Mutating a minibinder against a spider GOLD domain protein

The target is a GOLD domain-containing protein from Araneus ventricosus.

Target sequence: MTNERKQLGADFEKLTIPPLCKKEISFEVKEANSNLEWEYDIKSKDIDFSLLFKGETLEPVELIPKQRTDTCYETEKGLFKCEKIGTYTMVLDNSYSWIYPKEVYIRAAINPPKHDNSEK

Starting binder sequence: QARLSPATRRKLRERAEKLFDLAAHVRERYGSDVTIEIRLKQYYPSGRRRGRRYYFEFTVRDADGDILISFTDSVEIDDDQ

Folding the sequences together gives this model.
């Protein structure tokens, strides 16, 4: 039990990513200018993270290029404003690791655009 | 000032270059209306011997100040002790 980390809420999912593997989490964004928000905690070591976009049958586009991330001191919290409708894919990539699986606790959601507006 | 191994220095350079490339791409896509900020945070274990971390916070805001892109990336520092 990890008492030194920020306490994670019940909506976090546990993912185990084996050595030499990756996991993808995709969101279908149906309303332009929705926000993709995420928070994750990696139990030990690190992982490569990237964000891809796929619109009209094109090859995926890298919105956030692959970055090696750990959460030794802070959980990773991020936001991407999804200006275009389409498929946004978070990639948790452990393919560089020959030996160590990664346990990642993650939550992510698409939140609609703000409408408290004053005209948007 | 802490000394950085050649491997760590290369890793920091490569990471910074990726973020600068992303920043250039963001600027090209969104023009002069956005603000792009890369901030560096350093962490040390308090009272313990552990590796340092540099966290790169990447933030893009539109002209109204609303966040378009935000994430943090990290580099483990292999410092001499």
């Amino acid at each position: 039990m990890t008492n030194e980390r920020k306490q994670l809420g019940a909506d976090f999912e546990k993912l185990t990513i084996p050595p030499l593997c990756k996991k993808e989490i995709s969101f279908e964004v149906k309303e332009a200018n929705s926000n993709l928000e995420w928070e994750y905690d990696i139990k030990s070591k690190d992982i490569d993270f990237s964000l891809l976009f796929k619109g009209e049958t094109l090859e995926p586009v890298e919105l956030i290029p692959k970055q090696r991330t750990d959460t030794c001191y802070e959980t990773e919290k991020g936001l991407f404003k999804c200006e275009k409708i389409g498929t946004y894919t978070m990639v948790l990539d452990n393919s560089y690791s020959w030996i160590y699986p990664k346990e990642v606790y993650i939550r992510a959601a698409i939140n609609p655009p703000k409408h408290d507006n004053s005209e948007k | 000032q802490a000394r950085l191994s050649p491997a760590t220095r290369r890793k920091l350079r490569e990471r910074a270059e990726k973020l600068f490339d992303l920043a250039a791409h963001v600027r090209e896509r969104y023009g002069s209306d956005v603000t792009i900020e890369i901030r560096l945070k350093q962490y040390y274990p308090s009272g313990r011997r552990r590796g340092r971390r540099y966290y790169f916070e990447f933030t893009v805001r539109d002209a109204d100040g609303d966040i378009l892109i935000s994430f943090t990336d990290s580099v483990e520092i292999d410092d001499d002790q």

All structures and binding effects described here are predicted by computation, and none has been measured.

What happens when the binder takes two loop prolines, Y to P at position 44 and E to P at position 76? Its Y44 only grazes target Y73, and its E76 has no lasting contact.

Result: The variant ranks far worse than the start. Binder P44 and P76 settle against target Y73 and R68, respectively, but the binder shifts, losing a salt bridge and a hydrogen bond to target E74. Proline restricts the backbone, which may explain the displacement.

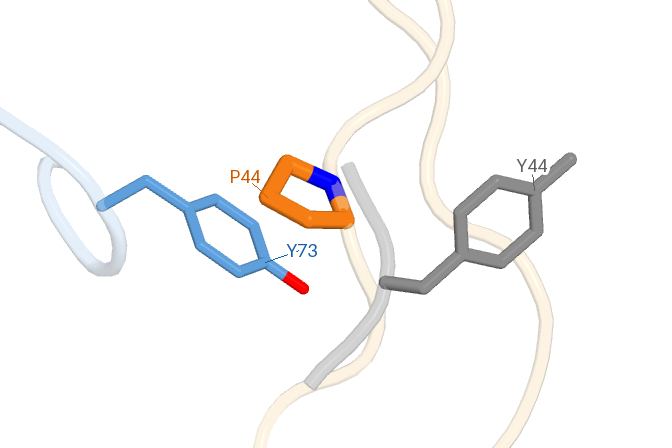
Y to P at binder position 44, with the old side chain in gray, the new one in orange and target Y73 in blue. Each close-up shows one of several predicted models, with close polar atoms joined by dashes; the description keeps to bonds found in a majority of the models.

How about R to H at position 15, in the binder's helix, with I to L at position 69, in its third strand? R15 hydrogen-bonds to the backbone of target R68, and I69 rests against target F80.

Result: Predicted binding is far weaker. No reliable bound arrangement emerges, so there are no contacts to show which mutation is responsible.

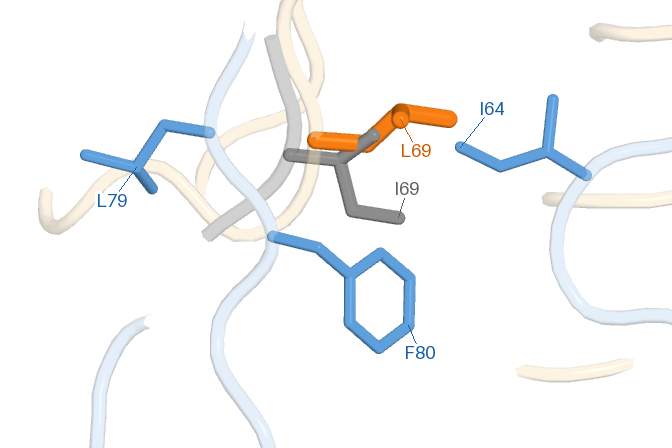
I to L at binder position 69, beside target I64, L79 and F80.

What if Y to P at position 44 and E to P at position 76 come with D to H at position 73? In the starting binder, the two loop residues make little contact, while third-strand D73 lies against target Q67.

Result: This variant ranks far worse than the start. Binder H73 hydrogen-bonds to target T69, but the salt bridge to target E74 disappears again. The prolines fare badly without the histidine too, so we learn little about it here.

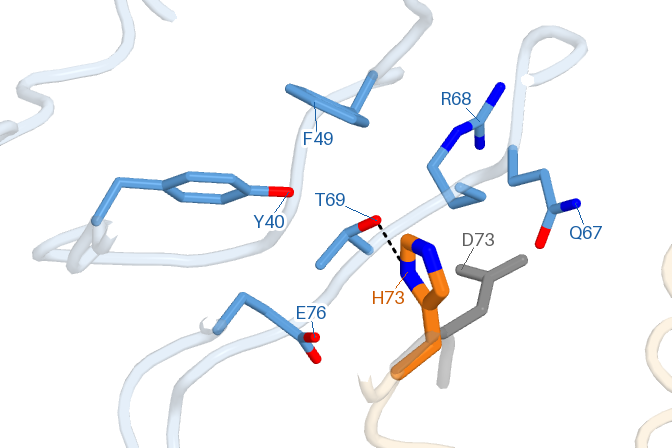
D to H at binder position 73, with target residues including Q67, T69 and E76.

How does the binder respond to D to Q at position 62 and S to L at position 70? Its loop residue D62 has no regular partner, while third-strand S70 pairs backbone to backbone with target L79.

Result: Predicted affinity falls sharply. Binder L70 keeps the pairing, and Q62 hydrogen-bonds to target K81 and E83. However, the binder moves and gives up its bonds to target K66 and its salt bridge to target E74, losses that may outweigh the gains.

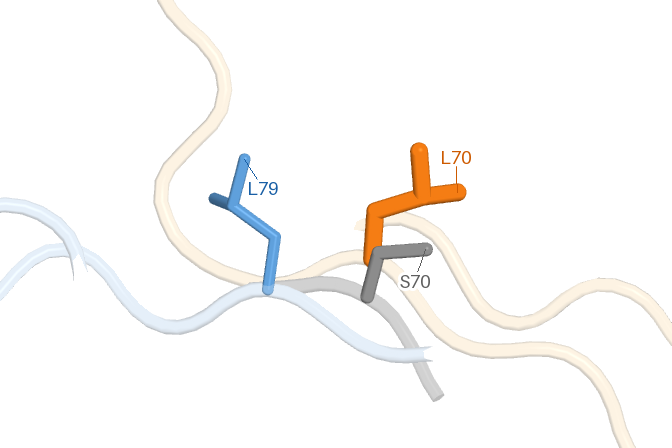
S to L at binder position 70, next to target L79.

What comes of K to S at position 18 with F to L at position 71? From the binder's helix, K18 hydrogen-bonds to the backbone of target K66, and from its third strand, F71 leans on target I64.

Result: The variant ranks better and becomes the running best, carrying both mutations forward. Binder S18 just brushes target Q67, while L71 meets target W38. The binder repositions, setting its L22 against target I64 and its H25 against target E62 and P65. The smaller leucine may let helix and strand share this hydrophobic patch, though neither mutation is tested alone.

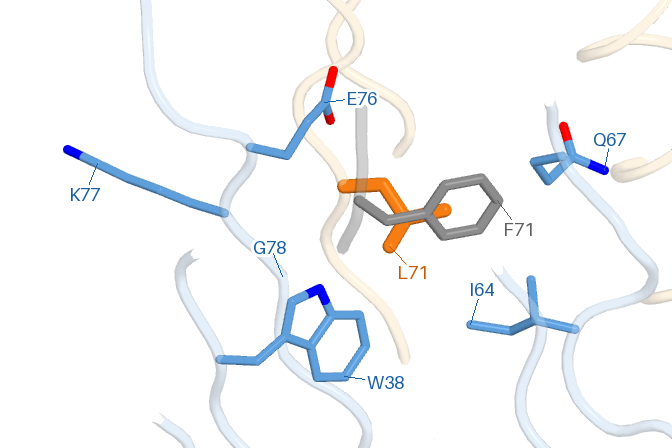
F to L at binder position 71, with target residues including W38 and I64.

What do Y to P at position 44 and R to Y at position 49 do? Neither binder loop residue holds a consistent contact in the running best.

Result: Predicted binding is about the same, and the pair is not adopted. Binder Y49 now lies against target Y73, but binder Y43 loses its hydrogen bond to target E74. The gains here and elsewhere may simply offset that loss.

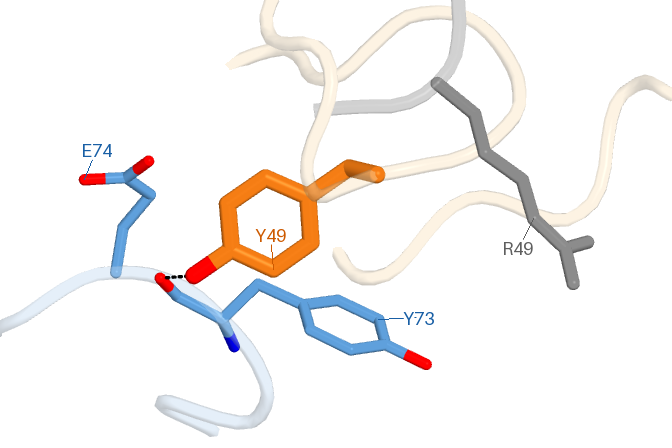
R to Y at binder position 49 near target Y73 and E74, with the old binder overlaid on the new pose.

What about R to E at position 15 with Y to R at position 43? Binder R15 now only skims target R68 and T69, while loop residue Y43 touches and hydrogen-bonds to target E74.

Result: The pair is predicted to be very harmful, and the binder cannot be placed with confidence. Reversing the charge at position 15, near acidic target D70, is one possible cause, and losing the tyrosine is another.

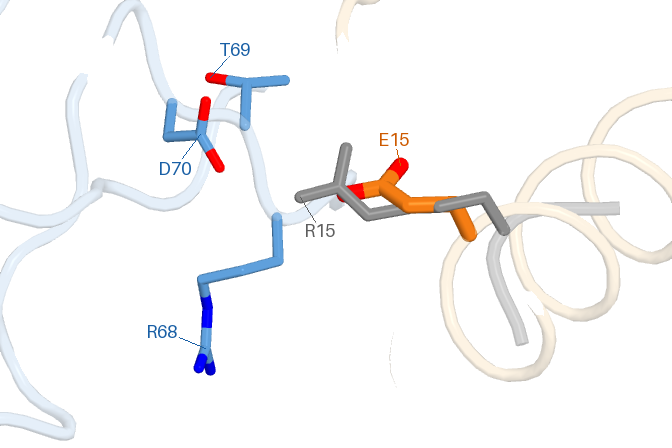
R to E at binder position 15, near target R68, T69 and D70.

What follows from shortening two side chains, R to S at position 29 and L to A at position 68? The binder's helical R29 touches target L63. Its third-strand L68 both packs against target K81 and pairs with that residue's backbone.

Result: The variant ranks worse. Binder A68 keeps the backbone pairing, but both side-chain contacts vanish. A new salt bridge from binder D62 to target K81 apparently cannot replace that packing.

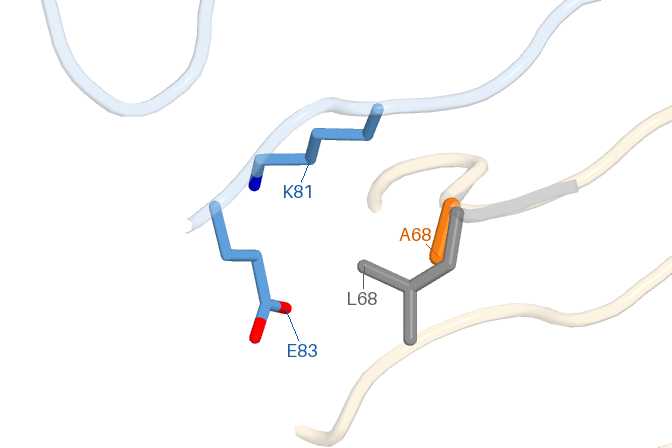
L to A at binder position 68, beside target K81 and E83.

What if Y to P at position 44 and R to Y at position 49 are joined by S to N at position 74? The two binder loop residues have no stable contacts, and third-strand S74 hydrogen-bonds to the backbone of target D70.

Result: Predicted affinity rises, and all three mutations enter the running best. Binder N74 keeps the D70 bond, adds hydrogen bonds with target E74 and E76, and joins binder Y49 against target Y73. Since the other two mutations made no clear difference as a pair, the asparagine looks decisive in this setting. Its amide can both donate and accept hydrogen bonds and reaches farther than serine, which probably suits the exposed backbone of this target loop.

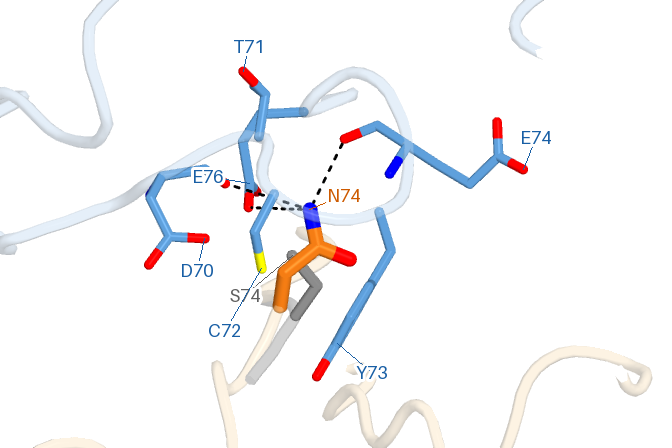
S to N at binder position 74, with target residues including D70, Y73, E74 and E76.

How do D to H at position 73 and I to V at position 77 fare? Binder D73 now sits close to target E76, another negative charge, and the backbone of binder loop residue I77 hydrogen-bonds to target Y73.

Result: Predicted binding is stronger, so the running best takes both. Binder V77 keeps the backbone bond, and H73 hydrogen-bonds to target E76. Relief of charge repulsion is the likely reason, although a contribution from valine cannot be excluded. The prolines may have masked any benefit when this histidine appeared earlier.

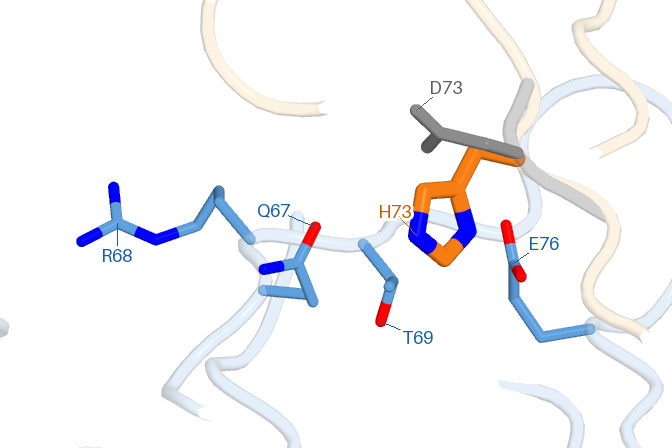
D to H at binder position 73, among target Q67, R68, T69 and E76.

What is the effect of Y to N at position 30 with T to D at position 72? The binder's helical Y30 lightly touches target F80 and E83. Its third-strand T72 bonds to the backbone of target K77 through both backbone and side chain.

Result: This combination ranks worse. Binder N30 stays marginal, while D72 loses the bonds to target K77. Aspartate favors strands less than threonine does and brings a negative charge near target E76, so it may loosen the pairing.

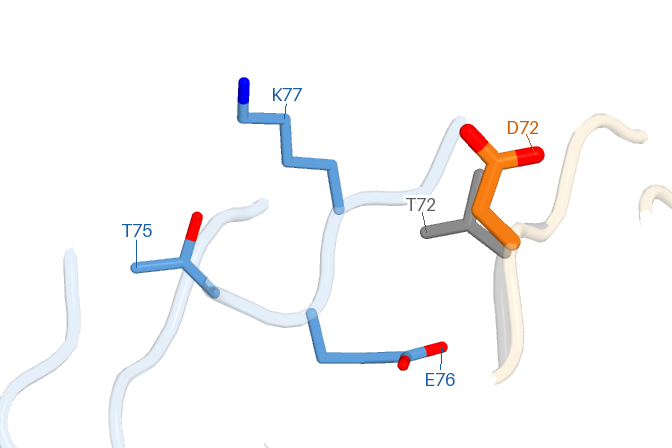
T to D at binder position 72, beside target T75, E76 and K77.

What happens with R to S at position 52, L to Y at position 68 and I to K at position 69? Binder R52, in a loop, hardly reaches target Y73, while L68 and I69 lie against target K81 and F80, respectively.

Result: Predicted affinity falls steeply, with no dependable complex to inspect. A charged lysine would be a poor neighbor for the ring of target F80, but the three mutations cannot be separated.

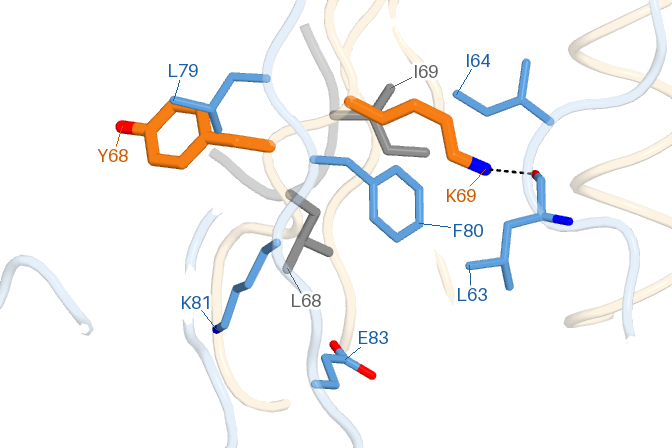
L to Y at binder position 68 and I to K at position 69, with target residues including F80, K81 and E83.

And what if L to Y at position 68 comes with S to E at position 46 and N to R at position 74? Binder L68 pairs with target K81, and loop residue S46 has no persistent contact. Binder N74 nestles against target C72 and Y73, bonding to the backbone of target D70 and E74.

Result: The variant ranks far worse. Binder Y68 adds a hydrogen bond to target E83, and R74 forms salt bridges with target E74 and E76. Yet the asparagine's bonds are gone, as is the side-chain bond from binder T72 to target K77. A close fit to the backbone may matter more here than opposite charges.

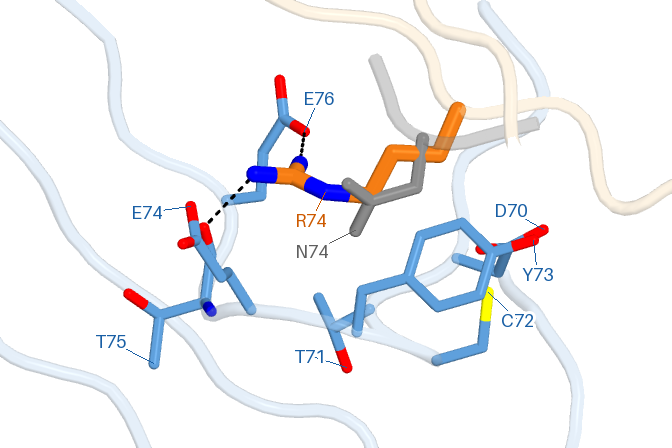
N to R at binder position 74, alongside target residues D70 through E76.

Where do H to A at position 25, N to E at position 74 and V to I at position 77 lead? The binder's H25 touches target P65 and bonds to the backbone of target E62. Its N74 bonds to the target loop, and its V77 backbone to target Y73.

Result: Predicted binding is much weaker. Binder A25 loses the E62 bond, while I77 keeps the Y73 bond. Binder E74 still bonds to the loop but sits near the like charge of target D70, and binder T72 loses its bonds to target K77. Repulsion plausibly contributes, though the other mutations may share the blame.

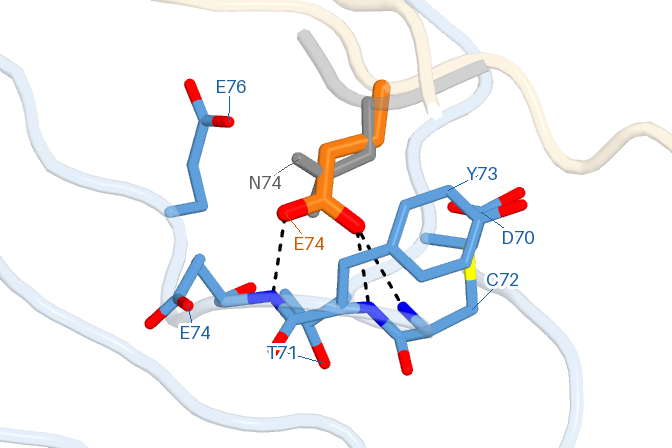
N to E at binder position 74, with target residues including D70, C72, Y73 and E74.

How about D to N at position 64 and D to E at position 78? Both sit in binder loops without a sustained target contact.

Result: The pair is predicted to be harmless, ranking about level with the running best, which stays as it is. Neither new residue engages the target, which probably explains the indifference.

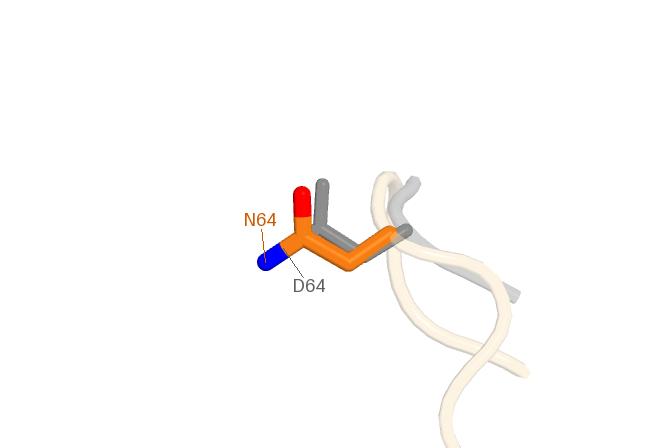
D to N at binder position 64, with no target residue close enough to draw.

What do R to K at position 15 and H to Q at position 73 bring? Binder R15 hydrogen-bonds to the backbone of target R68, and binder H73 to target E76.

Result: Predicted affinity is essentially unchanged, and neither mutation is kept. Binder K15 preserves the positive charge and the bond, while Q73 makes only glancing contacts. This suggests that avoiding an acid at position 73 matters more than the histidine's particular hydrogen bond.

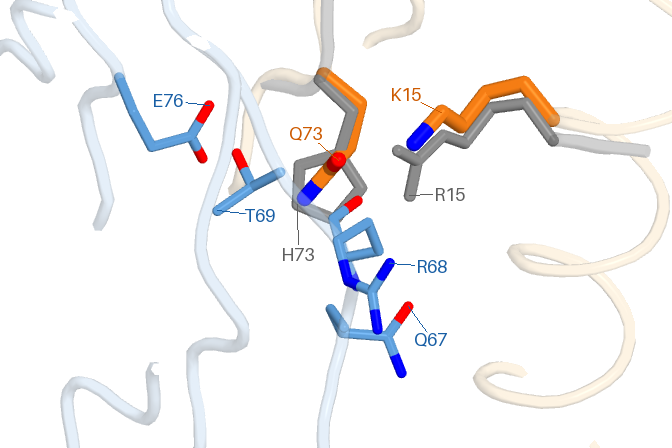
H to Q at binder position 73 and R to K at position 15, near target Q67, R68, T69 and E76.

The overall best design carries S18, P44, Y49, L71, H73, N74 and V77. It ranks far better than the start, and its interface is predicted with confidence.

Final binder sequence: QARLSPATRRKLRERAESLFDLAAHVRERYGSDVTIEIRLKQYPPSGRYRGRRYYFEFTVRDADGDILISLTHNVEVDDDQ

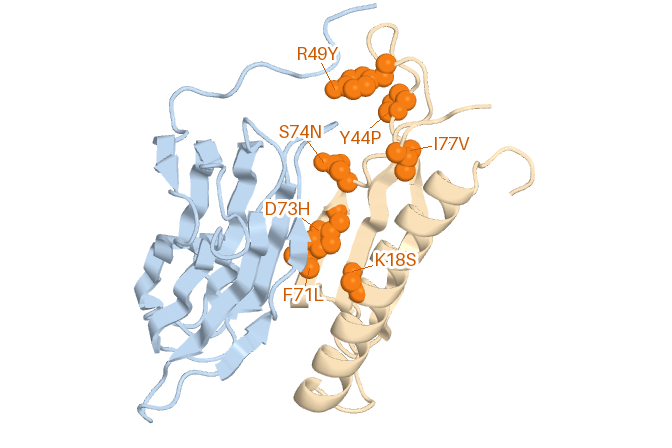
The final complex, with the target in pale blue, the binder in pale orange and the side chains that differ from the start as orange spheres.

The predictions favor a binder whose third strand pairs with the target's, with binder positions 68, 70 and 72 facing target K81, L79 and K77. Along that strand they favor leucine at 68, isoleucine at 69 against target F80, leucine at 71 against target W38, and threonine at 72. Binder position 73 suits a polar, nonacidic residue such as histidine or glutamine. The best-supported single choice is asparagine at 74, bonding to the backbone of the target's acidic loop.

Around the strand, the favored designs keep arginine or lysine at binder position 15, and lay the helix's L22, H25 and R29 across the target stretch from E62 to Q67. Binder tyrosines at 43 and 49 pack against target Y73, though their separate value is untested.

The predictions argue against acids at binder positions 72 to 74, arginine at 74, lysine or even leucine at 69, trimming both 29 and 68, and prolines at 44 and 76 together. Most of these warnings come from combined mutations, so the blame on any one residue is tentative. Across the variants, extra salt bridges appear to be a poor trade for packing and for hydrogen bonds to the target's backbone.